Nanobody design against the bacterial glutathione S-transferase GST-6.0

The site on glutathione S-transferase GST-6.0 poses a problem of mixed chemistry. Its largely helical surface sets aromatic and aliphatic side chains among aspartates and arginines, so a binder has to cover nonpolar patches while accommodating the charges beside them. Every structure and effect described here comes from computational prediction, and none is measured.

Target sequence: MSITLHHVPFSRSFRVLWLLEELGLSAQIVMHSIRAGTMRQPDMRALSPAGRVPALEIDGMCLFESGAIVEYLAETHPEAGLAALPGTPDRARYLQMVHFAETQASLLEQLNMSHVFLRDPAQASPTVIKLTTMRLHATLGALESLLGDQEFLLAQGFSAADIMMGFNLFAAPYYVDLAEFPKLCAYRDRIAARPAYVAARAKDGEQEFYTQDFYPVPEGA

Starting nanobody: QVQLQESGGGLVQAGGSLRLSCAASGRIRSIYAMGWYRQAPGKEREFVATILVSGLTYYADSVKGRFTISRDNAKNTVYLQMNSLKPEDTAVYYCAATLNFHALVGRRESDYKYWGQGTQVTVSS

Predicted complex (target, then binder):
Amino acid sequence: MSITLHHVPFSRSFRVLWLLEELGLSAQIVMHSIRAGTMRQPDMRALSPAGRVPALEIDGMCLFESGAIVEYLAETHPEAGLAALPGTPDRARYLQMVHFAETQASLLEQLNMSHVFLRDPAQASPTVIKLTTMRLHATLGALESLLGDQEFLLAQGFSAADIMMGFNLFAAPYYVDLAEFPKLCAYRDRIAARPAYVAARAKDGEQEFYTQDFYPVPEGA
Amino acid sequence: QVQLQESGGGLVQAGGSLRLSCAASGRIRSIYAMGWYRQAPGKEREFVATILVSGLTYYADSVKGRFTISRDNAKNTVYLQMNSLKPEDTAVYYCAATLNFHALVGRRESDYKYWGQGTQVTVSS
């Protein structure tokens, strides 16, 4: 089986990089650069029509959308036990958490655009940053409550839902102090201690866009 | 803007015990991890132990079962209980801290931004 992952360091494609490690699958990693515009090239657009990562080439087909890729790989490798299959007690919550993770990641992407990718920071809207940060903060509070005292998001244990959400907890500290959410801090530490997570972080690569450890909401917003 | 101060070092016979302390001061909110490194004369500094804000701990293989790291969040202090000491444990012990949630489980030396000045531990045979 030949697998190629199109990847940008510190982006949602990390979800797939990490899942491949959890599954023990080997893959060729093609590094892309937002700054160099490599995802706008015609050969990349043929694989990922919107020019985004992740894109996964597997057995002559190409998948995009990190959530779809994660669910597909988890379901086609059921021996790993990372999917909650239809008819099982965790199925509804599994679907909810996978999709909630994408809702939250979209808020993170909006904050990336406002704080990191504008050439002129004065073009950012302080009001939009404030509102987007408040929405992200609300989703972290909701996640804290939904996790409760559980070790992972599903009662059955570690799953692809944790992989989806784990990237968000990697990225969220750029915009919200995660220490406000002690259960999420402990959860983040648990998932980050996994050998597959550590292996994936070693393959992630050098990020090219964050210049600060934290991006606060502008004063007066 | 975090300052770290080690204490508790000294001279001890092989088989003995010491307890090191490291107090953090300054802007210490959100310290993600605190830990210990050591450096023997003529050798590279090596990892000893770390404890995360969650209480999760990691140890170097050479000290597992002999050393215990713990943390008092109210005092912003980390402790290293060192039992069954050997002459090869002789080193300057450095306290280290990071605020960085991207640290690989808090064990990589380059992830630690704040360092103490060190305390000498000497184990005589």

Residues are numbered sequentially along each chain, without an antibody numbering scheme. Each round makes one mutation in the best design so far and is judged against that design.

1. H102Q changes a binder CDR3 histidine that lies against the target's F170 and Y174. Predicted binding is improved, and Q102 is carried forward. The glutamine retains both neighbours, reaches target F10 and hydrogen-bonds to the F170 backbone, while its own backbone bonds to target R201. Its amide probably suits a polar backbone group set among aromatic rings.

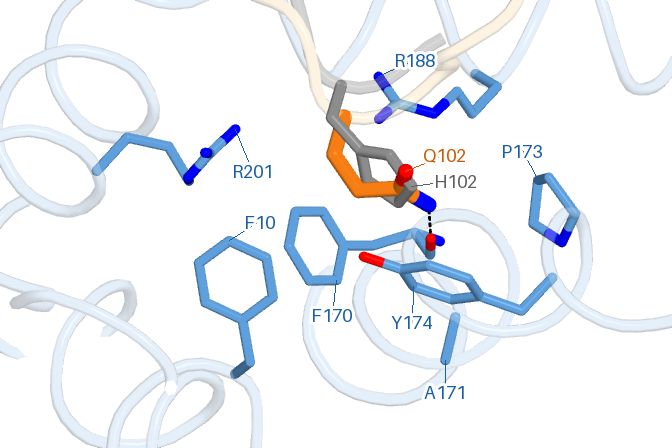
H102Q near target F10, F170, Y174 and R201, with the old side chain gray, the new one orange and target residues blue. The close-ups each come from a single predicted structure, whose polar contacts are dashed; some don't hold up in repeat predictions, and the text doesn't count them.

2. F101I replaces a CDR3 ring that rests on target P173, L178 and C185, at a position whose backbone bonds to target R188. Predicted affinity falls sharply, so F101 stays. The variant cannot be placed reliably, which leaves no contacts to interpret. A smaller, branched side chain may be unable to cover the patch as a flat ring does.

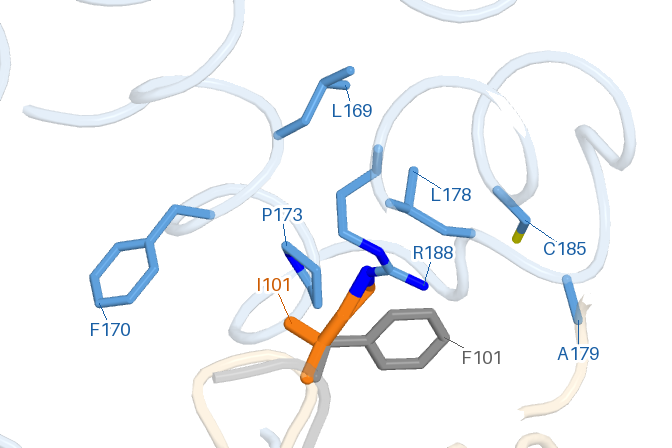
F101I beside target P173, L178, C185 and R188.

3. A103V enlarges a CDR3 residue that has no persistent contact with the target. The mutation is expected to help, and V103 joins the best design so far. Valine has no regular partner either, but other contacts shift. Binder R29 gains a salt bridge to target D213 as binder K113 loses one, binder N100 meets D213, and binder L104 meets target Y197. Binder Q102 leaves target F10. The benefit appears indirect, perhaps through the shape of the loop.

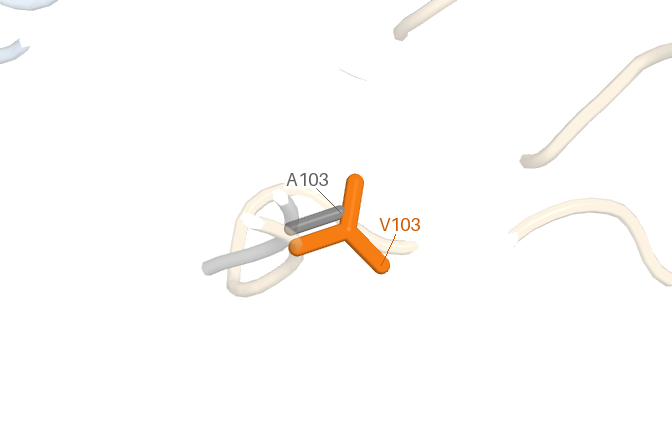
A103V, with no target residue near enough to be drawn.

4. Q102M removes the CDR3 amide that bonds to the target's F170 backbone and sits against F170 and Y174. Predicted binding is greatly reduced, and Q102 is kept. Methionine touches both rings and target F10, but the side-chain hydrogen bond is gone, and contacts around target D213 rearrange. Nonpolar contact alone seems a poor substitute for that bond.

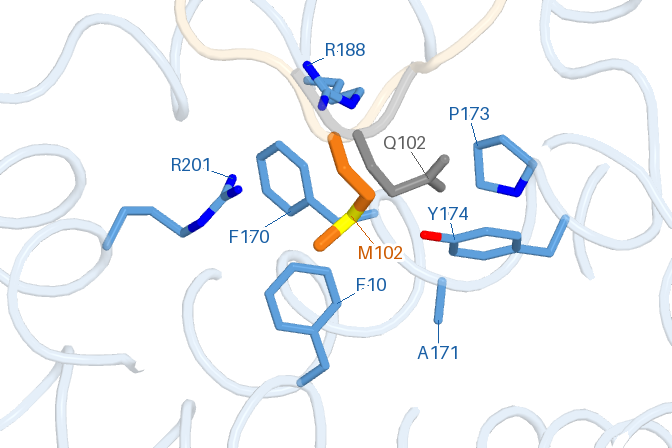
Q102M among target F10, F170, Y174 and R201.

5. F101L puts leucine in place of the CDR3 phenylalanine, which now lies against target P173 and R188. The result is a large fall in predicted affinity, and F101 remains. No dependable bound arrangement emerges. Since leucine and isoleucine fare alike, hydrophobicity is probably insufficient here without the breadth of an aromatic ring.

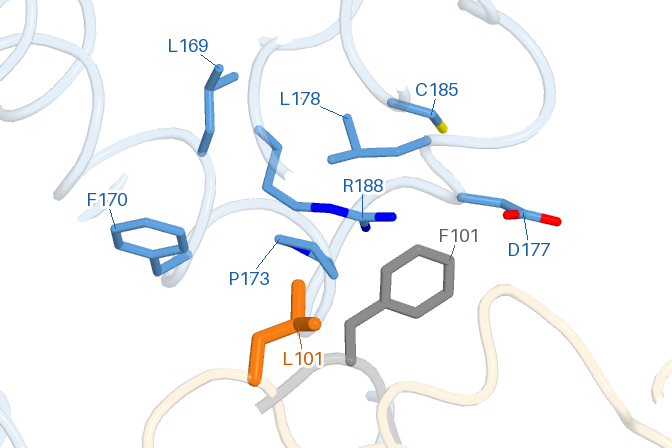
F101L next to target P173, L178, C185 and R188.

6. S30Q lengthens a CDR1 serine that hydrogen-bonds to target D177 through both its hydroxyl and its backbone. This is expected to hurt considerably, so S30 stays. Glutamine still touches D177 and bonds to the backbone of target L178, but both D177 bonds disappear, as does binder R29's salt bridge. The short serine likely lets the loop sit at a suitable distance from the carboxylate.

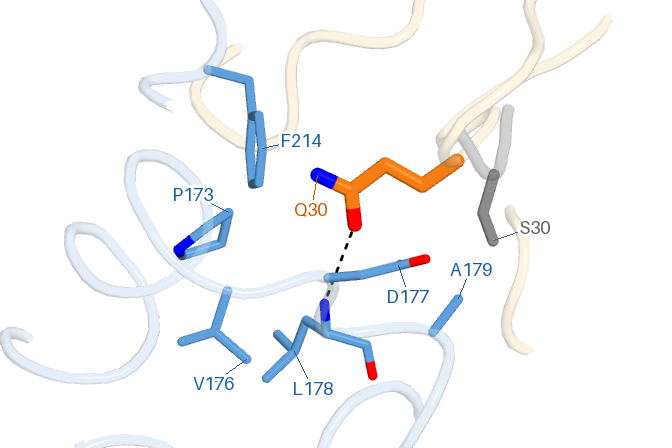
S30Q with target D177, L178, A179 and F214.

7. S54D places an acid at a CDR2 serine that touches target C185, A186 and D189 and hydrogen-bonds to D189. Predicted affinity drops steeply, and the mutation is dropped. With no trustworthy placement of the variant, the cause is uncertain. A larger, charged group may fit this close contact badly, and repulsion from D189 could add to the cost.

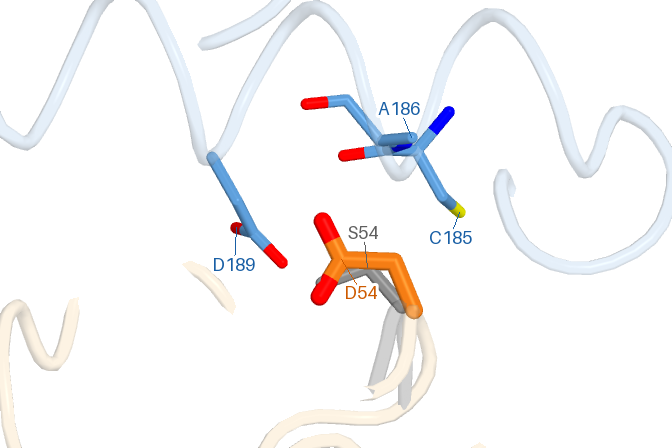
S54D laid onto the earlier design's pose, beside target C185, A186 and D189.

8. S54M gives the same serine, lying against target C185, A186 and D189, a long, uncharged replacement. Predicted binding is reduced, and S54 is retained. Methionine touches target P182, C185 and A186 but leaves D189. Binder V53 also parts from C185, and binder R29 loses its salt bridge. The added bulk may push CDR2 out of position.

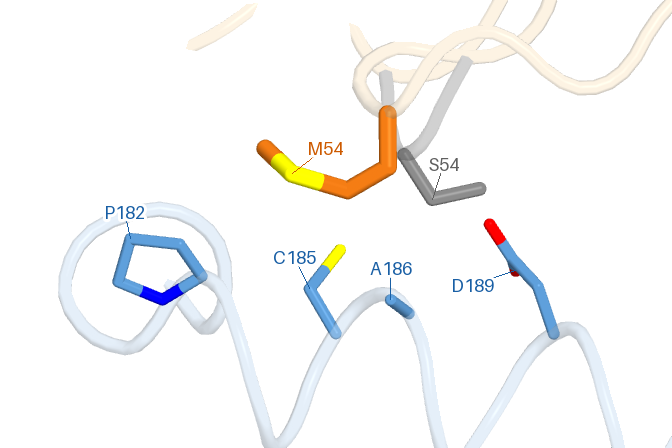
S54M alongside target P182, C185, A186 and D189.

9. L104V shortens a CDR3 leucine that leans on target Y197 and V198. Predicted affinity falls, so L104 stays. Valine touches only target R201, and the salt bridge from binder R29 is again absent. Leucine's extra reach is probably what allows it to cover the nonpolar part of this helix.

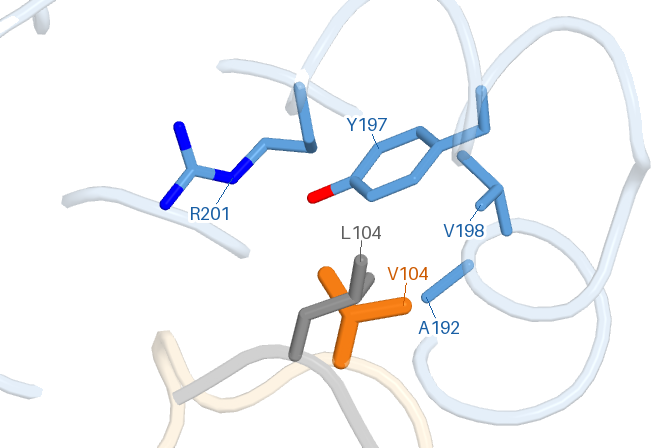
L104V facing target Y197, V198 and R201.

10. Q102N takes a methylene out of the CDR3 glutamine that contacts target F170 and Y174 and bonds to the F170 backbone. The mutation is expected to hurt, and Q102 remains. Asparagine preserves those interactions and even adds a hydrogen bond to Y174, so its own contacts do not explain the result. Binder L104 loses target Y197 and binder R29 its salt bridge, suggesting that the shorter amide reaches its partner at a cost to the surrounding fit.

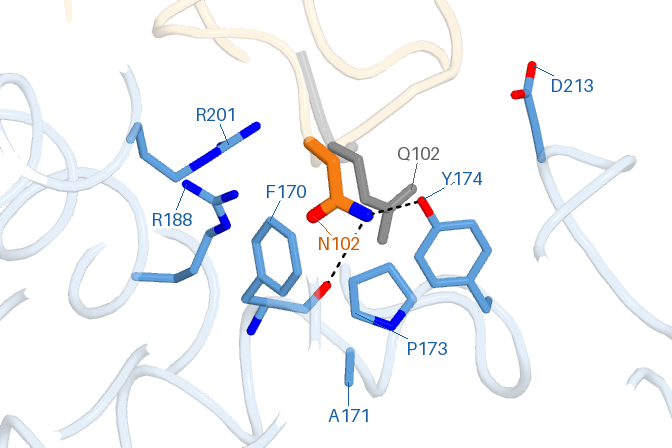
Q102N amid target F170, Y174, R201 and D213.

11. F101W enlarges the CDR3 ring that contacts target P173 and R188. Predicted affinity rises, and W101 enters the best design so far. Tryptophan keeps these contacts and the backbone bond to R188 while spreading over target L178, A179 and C185. Binder Q102 also regains target F10. The broader ring likely covers the patch more completely. Binder R29's salt bridge is lost here too, so it does not appear essential.

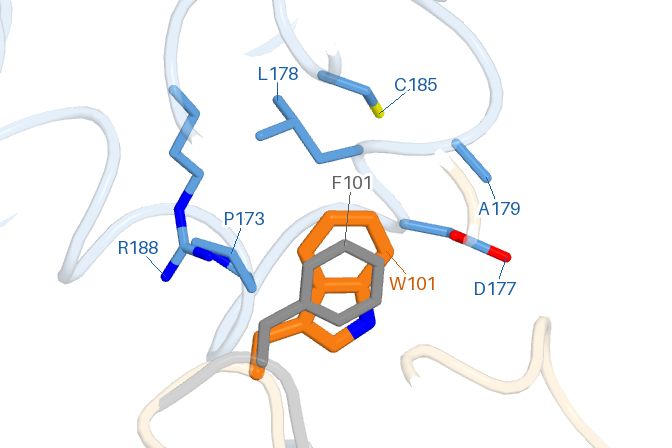
F101W against target P173, L178, A179, C185 and R188.

12. Y32K exchanges a CDR1 tyrosine, hydrogen-bonded to target D189, for a positive side chain. Predicted binding is reduced, and Y32 is kept. Lysine forms a salt bridge with D189 but also sits near the positive target R188, and binder L52 and L56 both come away from D189. Repulsion and looser CDR2 packing may together outweigh the new ion pair.

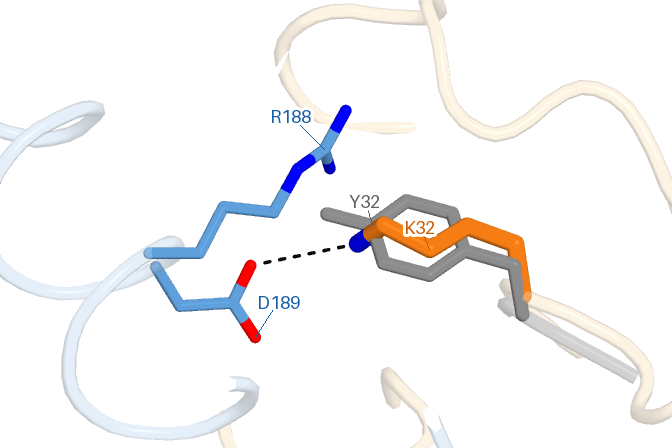
Y32K near target R188 and D189.

13. S54A removes the hydroxyl from the CDR2 serine, which now touches target C185 and bonds to target D189. Predicted binding is essentially unchanged, and the best design so far keeps S54. Alanine sits against target C185 and A186 with no bond to D189. Small size therefore seems to matter more here than the hydrogen bond.

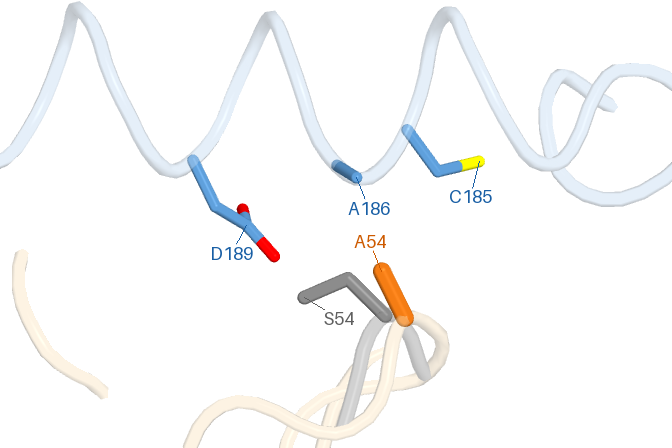
S54A beside target C185, A186 and D189.

14. S54K substitutes a long, positive side chain for that serine next to target C185 and D189. Predicted affinity is far lower, so S54 stays. The variant has no reliable docked position from which to read contacts. Although lysine could in principle pair with D189, the substitutions at this position together suggest that bulk is unwelcome, especially with a charge of either sign.

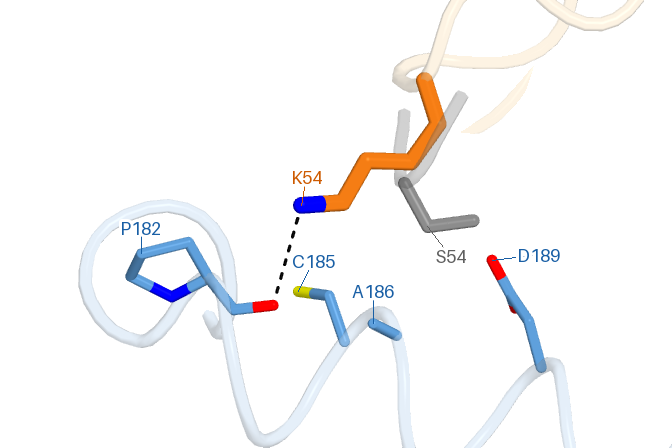
S54K with target P182, C185, A186 and D189.

15. S30I puts a branched, nonpolar residue in place of the CDR1 serine whose hydroxyl and backbone bond to target D177. Predicted binding is strongly reduced, and S30 is retained. Isoleucine touches only target A179, and binder L52 loses contact with target D189. As with glutamine, the missing bonds to D177 are the likely cause.

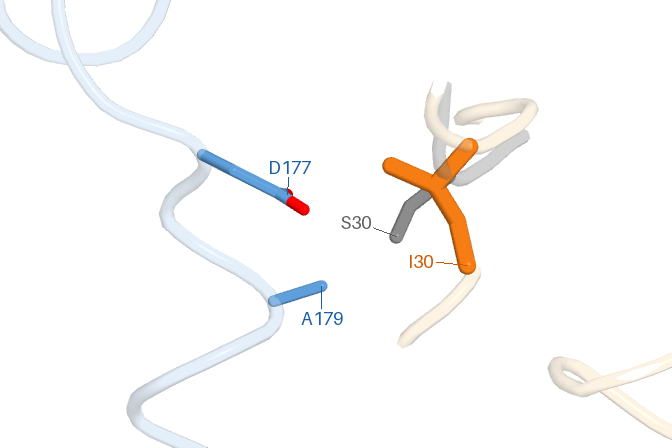
S30I next to target D177 and A179.

The best design overall is F101W+H102Q+A103V. Its predicted binding is greatly improved over the start, and its interface is modelled with confidence.

Final nanobody: QVQLQESGGGLVQAGGSLRLSCAASGRIRSIYAMGWYRQAPGKEREFVATILVSGLTYYADSVKGRFTISRDNAKNTVYLQMNSLKPEDTAVYYCAATLNWQVLVGRRESDYKYWGQGTQVTVSS

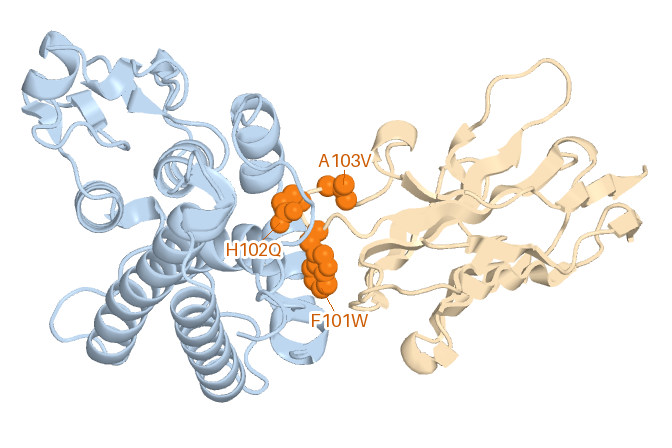
The whole final complex, with the target pale blue, the binder pale orange and the side chains that differ from the start as orange spheres.

Against this target, the predictions favor a CDR3 that combines broad nonpolar cover with a well-placed polar group. Binder position 101 does best with a large aromatic over target P173, L178, A179, C185 and R188. Position 102 prefers an amide of glutamine's length, bonding to the target's F170 backbone. Valine outperforms alanine at 103, apparently indirectly, and leucine at 104 reaches target Y197 and V198.

At the target's aspartates, the predictions favor neutral partners on the binder: serine at 30 for D177, tyrosine at 32 for D189, and a small serine or alanine nearby at 54. They argue against leucine or isoleucine at 101, methionine or a shorter amide at 102, a shorter side chain at 104, and added bulk at 30 or 54. Lysine at 32 or 54 is also expected to hurt, despite the opposite charge on target D189.